Q: What is the target?

A: It is an ACT domain-containing protein from an Actinomycetota bacterium, possibly just one domain of it. The binder is a nanobody.

Q: The target sequence is: MREFTVTLANRPGQLAQLAKLLADHGVHLESLAAVALDGESIVRFLPQEPGLARRALDEAGLHYEEHPVLDTFVHGNTDALVELTEQLARAGVNIESMYLLHTNAEGRHFALIVDDTEAARSTLGT

The starting nanobody is: QVQLVESGGGLVQVGGSLRLSCVVSGSTFSRLGAGWYRQAPGKRREMVADINVFGDTKYAGSVKGRFTISRDNAKKTSYLQMNNVKPEDTGVYYCRLASGGDYWGQGTQVTVSS

Modelled complex:
């Protein structure tokens, strides 16, 4: 799984154009976040089809970044976020992006982008 | 089969203007980023201008403020408007479409004379 980051002009319809581009290439999204900042829109998303997403963006002439994603499941209820974030902090790992993907009775499924993937894998046991 | 045909090249005086066109056939032009590159004798081909499918543009520093790229999806055409041309703008200009292997035109000569 990979995170894609695309910077768009902060104009009406820009996110709609990106969403249509991805859909037209058969890209399904696990998650997406769009944040406006000083005339730009920063869009981060987790495609189910990273290769199709890459092709769609390359063909459109869009610039983007890709980051590896750590997929982790934390047992428990509301404490799951606290436990996960404290564990990473003790390991000296900085969280660059984080997604809550799924919640069930057993716990919470997170997707993480971190500054030190190997340290995070080691501490999380993944 | 994708074809790119450049036109509008030729001789232009220093400080003058020229408009290059690239007509595209055999593709879904509106779904592809477009660009213009140039090559002077003995030099590598360099990017001049790019335009993505959303209309956002990028320019080489040497042409910024003088050249304008645009696109007309209905006509499957990209344009390079060259204003205030300089001798260093002389070269063969190629249009490009983004794809897995990129598509290129045959090139059109632009010669800037004093």
């Amino acid at each position: 799984m990979r995170e894609f980051t695309v910077t768009l002009a902060n104009r009406p319809g820009q996110l709609a154009q990106l969403a249509k581009l991805l859909a037209d290439h058969g890209v399904h999204l696990e998650s997406l976040a769009a944040v406006a900042l000083d005339g730009e829109s920063i869009v981060r998303f987790l495609p189910q089809e990273p290769g199709l997403a890459r092709r769609a963006l390359d063909e459109a002439g869009l610039h983007y970044e890709e980051h590896p994603v750590l997929d982790t499941f934390v047992h428990g209820n509301t404490d799951a976020l606290v436990e996960l974030t404290e564990q990473l902090a003790r390991a000296g790992v900085n969280i660059e992006s984080m997604y809550l993907l799924h919640t069930n009775a057993e716990g919470r499924h997170f997707a993480l982008i971190v500054d030190d993937t190997e340290a995070a894998r080691s501490t999380l046991g993944t | 089969q994708v074809q790119l045909v450049e036109s509008g090249g030729g001789l232009v005086q220093v400080g003058g203007s020229l408009r290059l066109s690239c007509v595209v056939s055999g593709s879904t032009f509106s779904r592809l980023g477009a660009g213009w590159y140039r090559q002077a004798p003995g030099k590598r081909r360099e990017m001049v201008a790019d335009i993505n499918v959303f209309g956002d543009t990028k320019y080489a520093g040497s042409v910024k403020g003088r050249f304008t790229i645009s696109r007309d999806n209905a006509k499957k055409t990209s344009y390079l408007q060259m204003n205030n041309v300089k001798p260093e703008d002389t070269g063969v200009y190629y249009c490009r479409l983004a794809s897995g292997g990129d598509y290129w035109g045959q090139g059109t000569q632009v010669t800037v004379s004093s």

Where is the site?

A: It spans target helix residues Gln14 to His25 and Arg55 to Ala60, loop residues Gly61 and Leu62, and strand residue Leu8. Numbering is sequential along each chain, with no antibody scheme. All structures and binding effects here are predictions, not experimental findings. Each variant is compared with the template, the best design so far.

Q: What do D56I in CDR2 and G100D in CDR3 do?

A: The variant underperforms in silico. It cannot be placed reliably on the target, so any explanation is an inference. Ile56 cannot keep the salt bridge to target Arg11, and Asp100 may bring negative charge near target Glu59.

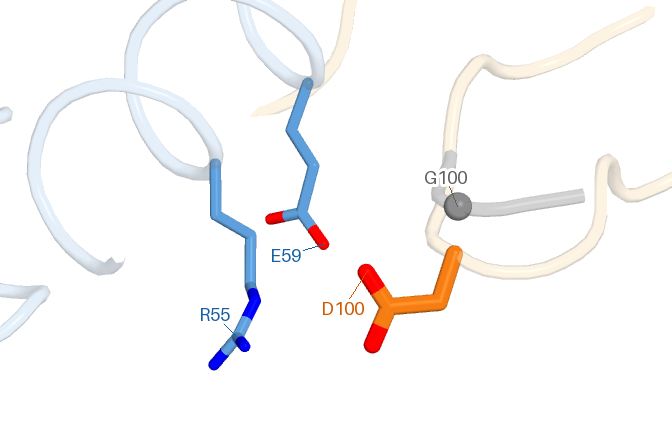
G100D near target Arg55 and Glu59, with the old side chain gray, the new one orange and target residues blue. In every panel, a dashed line is a polar contact in that particular model; the text follows the consensus of the predictions, so the two can differ.

Q: What about G33P in CDR1, with K58R in CDR2?

A: Binding is predicted to be weaker, and the docking is uncertain. Binder Gly33 makes a backbone hydrogen bond with target Glu59, which proline, lacking an amide hydrogen, could disrupt. Replacing Lys58 may also disturb its hydrogen bond to target His63.

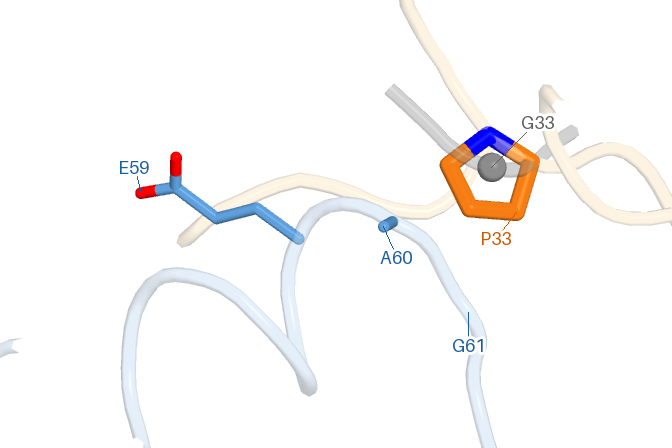
G33P with target Glu59, Ala60 and Gly61.

Q: And L32H with G33V, both in CDR1?

A: This is a predicted loss, with no dependable binding geometry. In the template, Leu32 rests against target Glu59, beside the backbone bond from Gly33. A ring and a branched side chain may fit that close approach poorly.

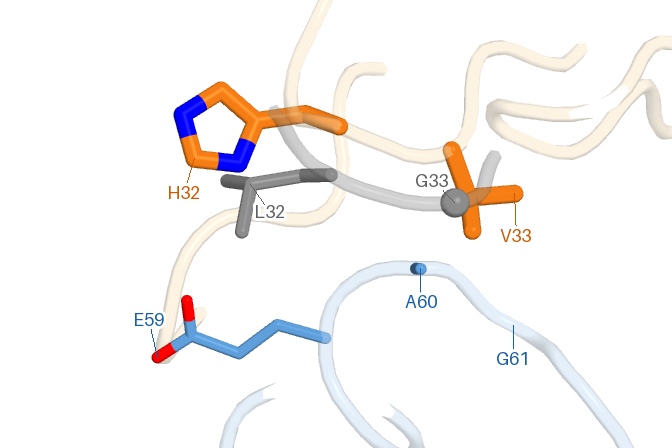
G33V and L32H with target Glu59, Ala60 and Gly61.

Q: How do G33N and D56R fare?

A: They come out behind in the prediction, which leaves the complex unresolved. Asn33 may crowd the backbone contact with target Glu59, while Arg56 would face target Arg11 with a like charge. Either could be responsible.

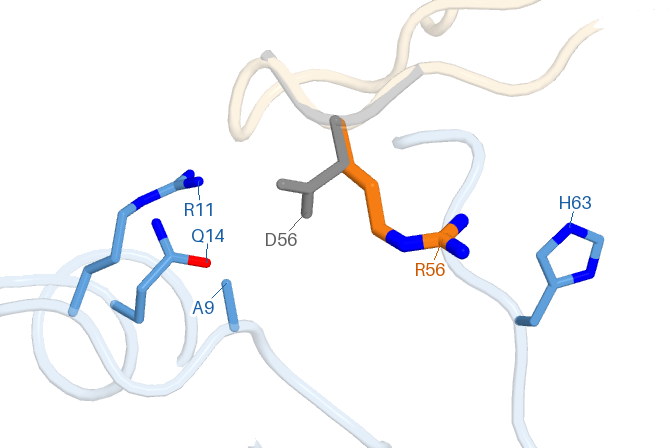
D56R, laid onto the template's pose, with target Ala9, Arg11, Gln14 and His63.

Q: What happens with L32S and K58N?

A: Predicted binding is about unchanged, so the template stays. The shorter Ser32 and Asn58 only graze target Glu59 and His63, respectively. That suggests neither original side chain is essential.

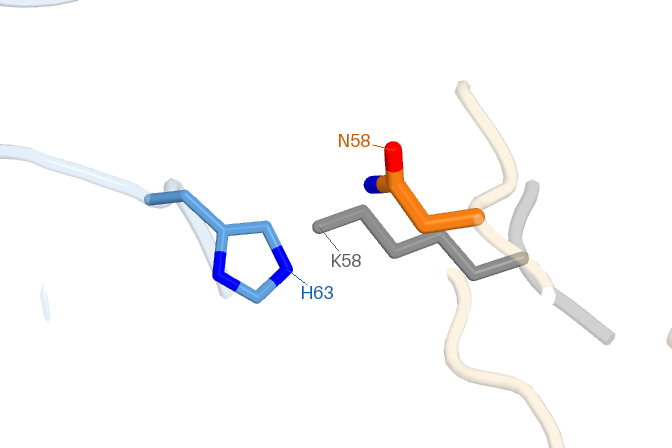
K58N with target His63.

Q: What about T28I and G33A in CDR1?

A: This variant outperforms the template in silico and takes its place. Ala33 keeps the backbone bond with target Glu59, so a methyl group apparently fits, while binder position 28 has no consistent contact before or after.

In CDR2, Asn52 gains a hydrogen bond to the target's Gly61 backbone, the Val53 backbone bonds to target Gln17, and Phe54 reaches target Gln14. The Asp56 salt bridge disappears, so it seems dispensable. Neither replacement can be credited alone.

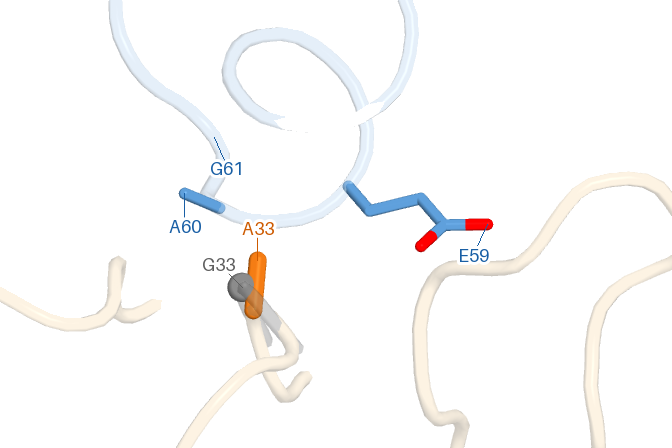
G33A with target Glu59, Ala60 and Gly61.

Q: And R31G with L32F in CDR1?

A: The pair is predicted to impair binding severely, and no trustworthy placement emerges. Glycine cannot supply Arg31's hydrogen bond to the target's Asp24 backbone and may loosen the loop. Phenylalanine may be too bulky against target Glu59.

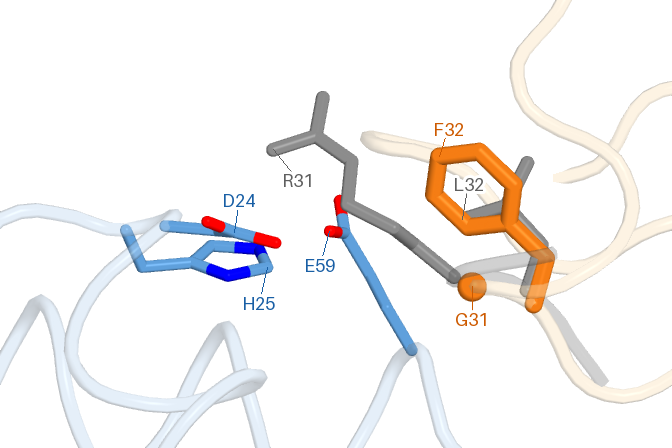
R31G and L32F with target Asp24, His25 and Glu59.

Q: What does S99F in CDR3 do?

A: It comes out about level in the prediction and is not kept. Ser99 only brushes target Glu59, and the ring adds just a glancing contact with target Arg55. Binder Asn52 loses its bond to target Gly61.

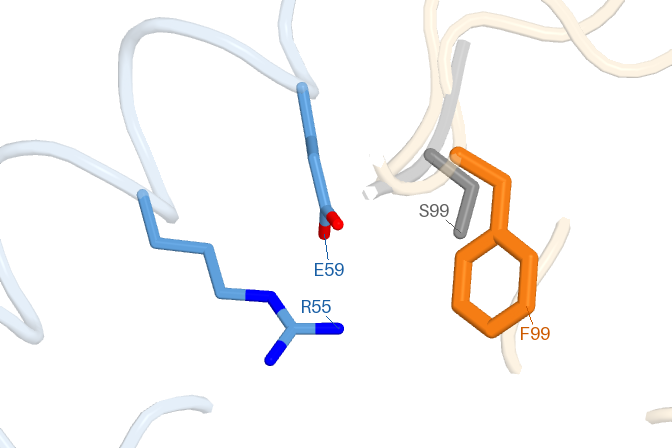
S99F with target Arg55 and Glu59.

Q: What about R31N?

A: It is predicted to bind more tightly and becomes the template. Where arginine bonds to the backbone of target Asp24, Asn31 hydrogen-bonds to that residue and also lies against target Leu21. A compact amide plausibly suits this partly acidic, partly hydrophobic patch.

Binder Ile28 now meets target Asp24 and Val53 meets target Leu62, although Phe54 loses target Leu18. As the only replacement, R31N earns the credit.

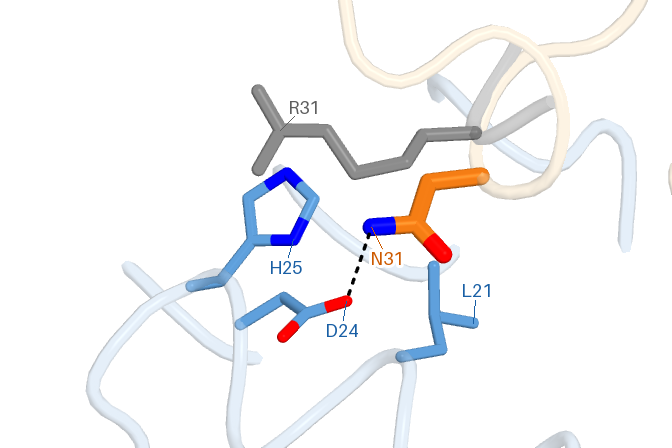
R31N with target Leu21, Asp24 and His25.

Q: How do V53W in CDR2 and A98R in CDR3 fare?

A: They give a large predicted loss, with the binder's position in doubt. Val53 sits against target Ala60 and Leu62, its backbone bonded to target Gln17 and Ala60, while binder Ala98 touches target Glu59. Much larger side chains could pry these contacts apart.

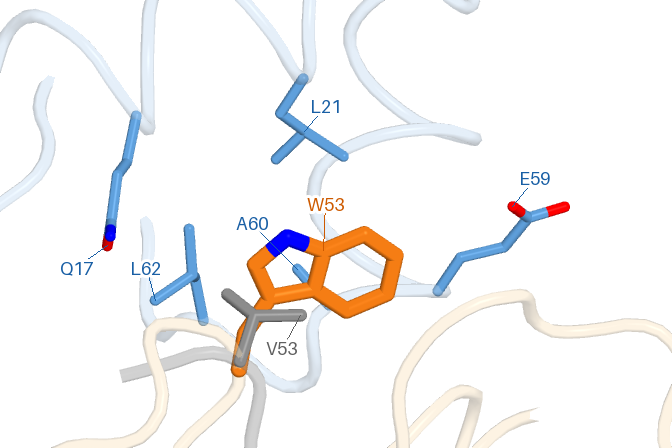
V53W with target Gln17, Leu21, Glu59, Ala60 and Leu62.

Q: And L32R with G100Y?

A: The variant falls far behind in the prediction. Arg32 keeps leucine's contact with target Glu59 and even adds a salt bridge. However, Tyr100 leans on target Arg55 and lacks the backbone bond that Gly100 makes to Glu59 in this template. Binder Ile28 also leaves target Asp24. The new charge pair apparently does not compensate.

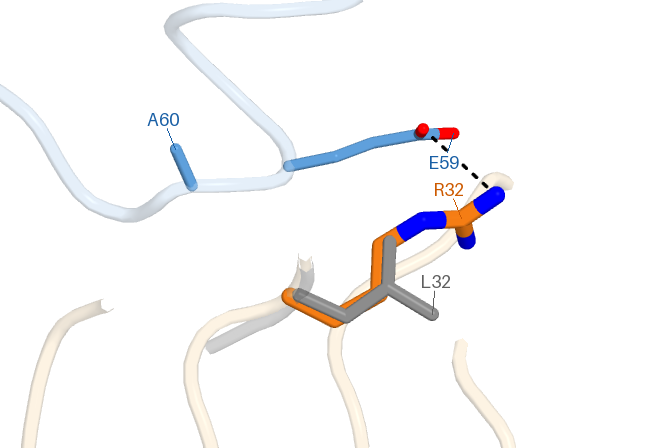
L32R with target Glu59 and Ala60.

Q: What happens with N31M and S99P?

A: Binding is predicted to be much weaker, and the model settles on no clear arrangement. Methionine cannot reproduce Asn31's hydrogen bond to target Asp24. Proline may distort CDR3 between two residues that contact target Glu59.

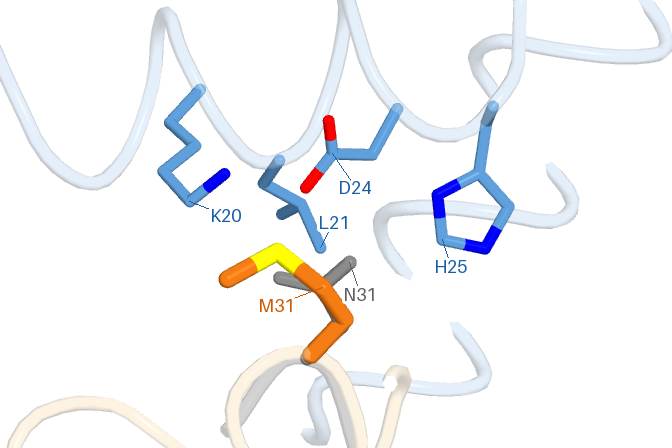
N31M with target Lys20, Leu21, Asp24 and His25.

Q: What about N31D and G100T?

A: There is little predicted change, and the template stands. Asp31 stays against target Leu21 but trades the hydrogen bond to target Asp24 for a like-charge encounter. Thr100 preserves the backbone bond to target Glu59. The contacts do not explain why the repulsion is tolerated.

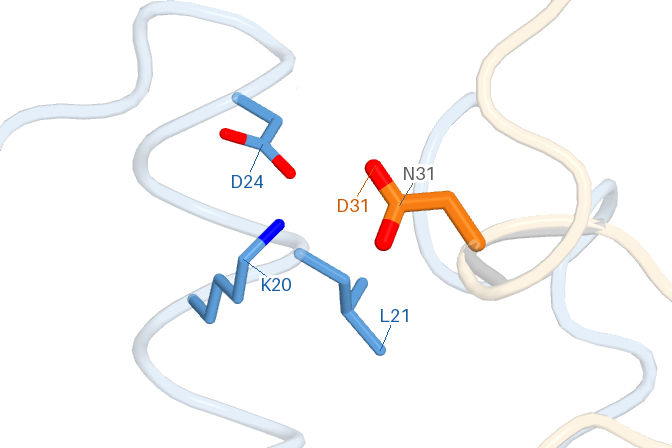
N31D with target Lys20, Leu21 and Asp24.

Q: And N31L with A98R?

A: This variant underperforms badly in silico. Leu31 touches target Leu21, Asp24 and His25 but makes no hydrogen bond. Arg98 bonds to the target's Asp58 backbone and still meets Glu59. Binder Phe54 regains target Leu18, while Ile28 and Val53 lose target Asp24 and Leu62.

The added bulk may shift the binder. Both variants with Arg98 fare poorly, though neither isolates it.

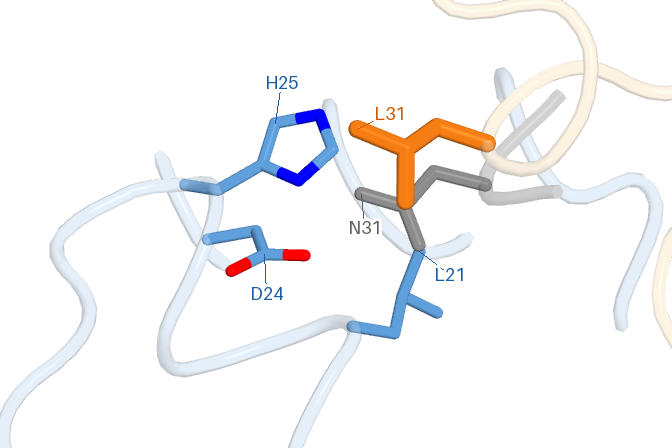
N31L with target Leu21, Asp24 and His25.

Q: What do V53A and S99T do?

A: They are predicted to improve binding and are carried forward. Ala53 gives up target Leu62 but keeps its contact with target Ala60 and both backbone bonds. Binder Phe54 recovers target Leu18, perhaps because a smaller neighbor lets it settle. Thr99, like serine, only skims target Glu59, and its share of the gain is unknown.

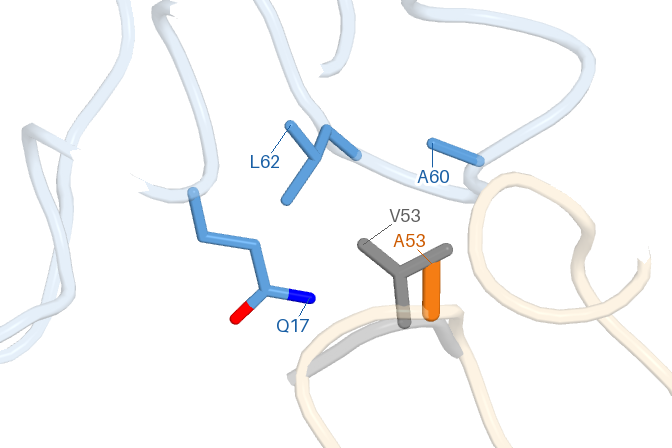
V53A with target Gln17, Ala60 and Leu62.

Q: What about A34V in CDR1?

A: The prediction is essentially a tie, so it is not adopted. Neither residue makes a lasting target contact. Binder Thr99 now touches and hydrogen-bonds to target Glu59 while Ala98 lets go, an exchange that may cancel out.

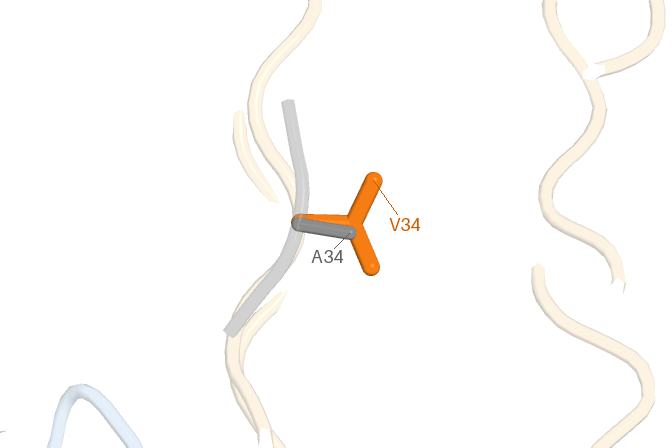
A34V, with no target residue close enough to be drawn.

Q: Which design is best overall?

A: The one carrying T28I, R31N, G33A, V53A and S99T. It comes out far ahead of the start in the prediction, though its modelled interface is only moderately confident.

Its sequence is: QVQLVESGGGLVQVGGSLRLSCVVSGSIFSNLAAGWYRQAPGKRREMVADINAFGDTKYAGSVKGRFTISRDNAKKTSYLQMNNVKPEDTGVYYCRLATGGDYWGQGTQVTVSS

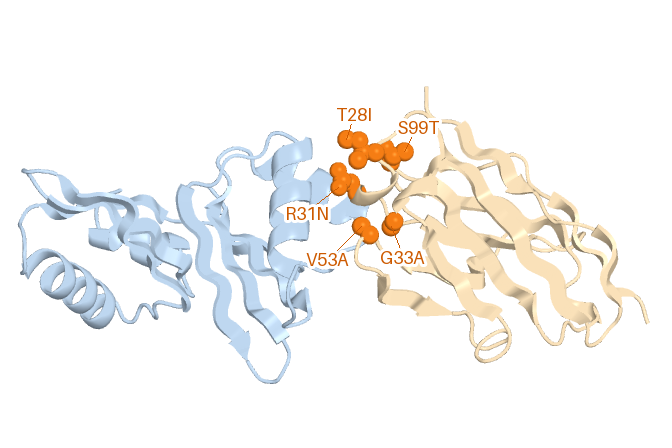
The final complex, with the target pale blue, the binder pale orange and side chains that differ from the start as orange spheres.

Q: What does this target want from a binder?

A: The predictions favor a close backbone fit around target Glu59 and Ala60. Binder positions 33, 53 and 100 supply backbone hydrogen bonds there, with alanine favored at 33 and 53, and glycine or threonine at 100. Leu32 and Ala98 rest against Glu59, although serine is tolerated at 32.

Binder position 31 favors a compact polar side chain, with asparagine serving both target Leu21 and Asp24. Binder Asn52 bonds to the target's Gly61 backbone. Phe54, never replaced here, lays its aromatic ring against target Leu8, Gln14, Gln17, Leu18 and Leu62.

The predictions disfavor side chains larger than those the final design has at 32, 33, 53 and 98, even arginines that add polar contacts. They also disfavor proline at 33 or 99, glycine or hydrophobic residues at 31, and aspartate or tyrosine at 100. These cautions all come from paired replacements, so the blame at any one position remains an inference.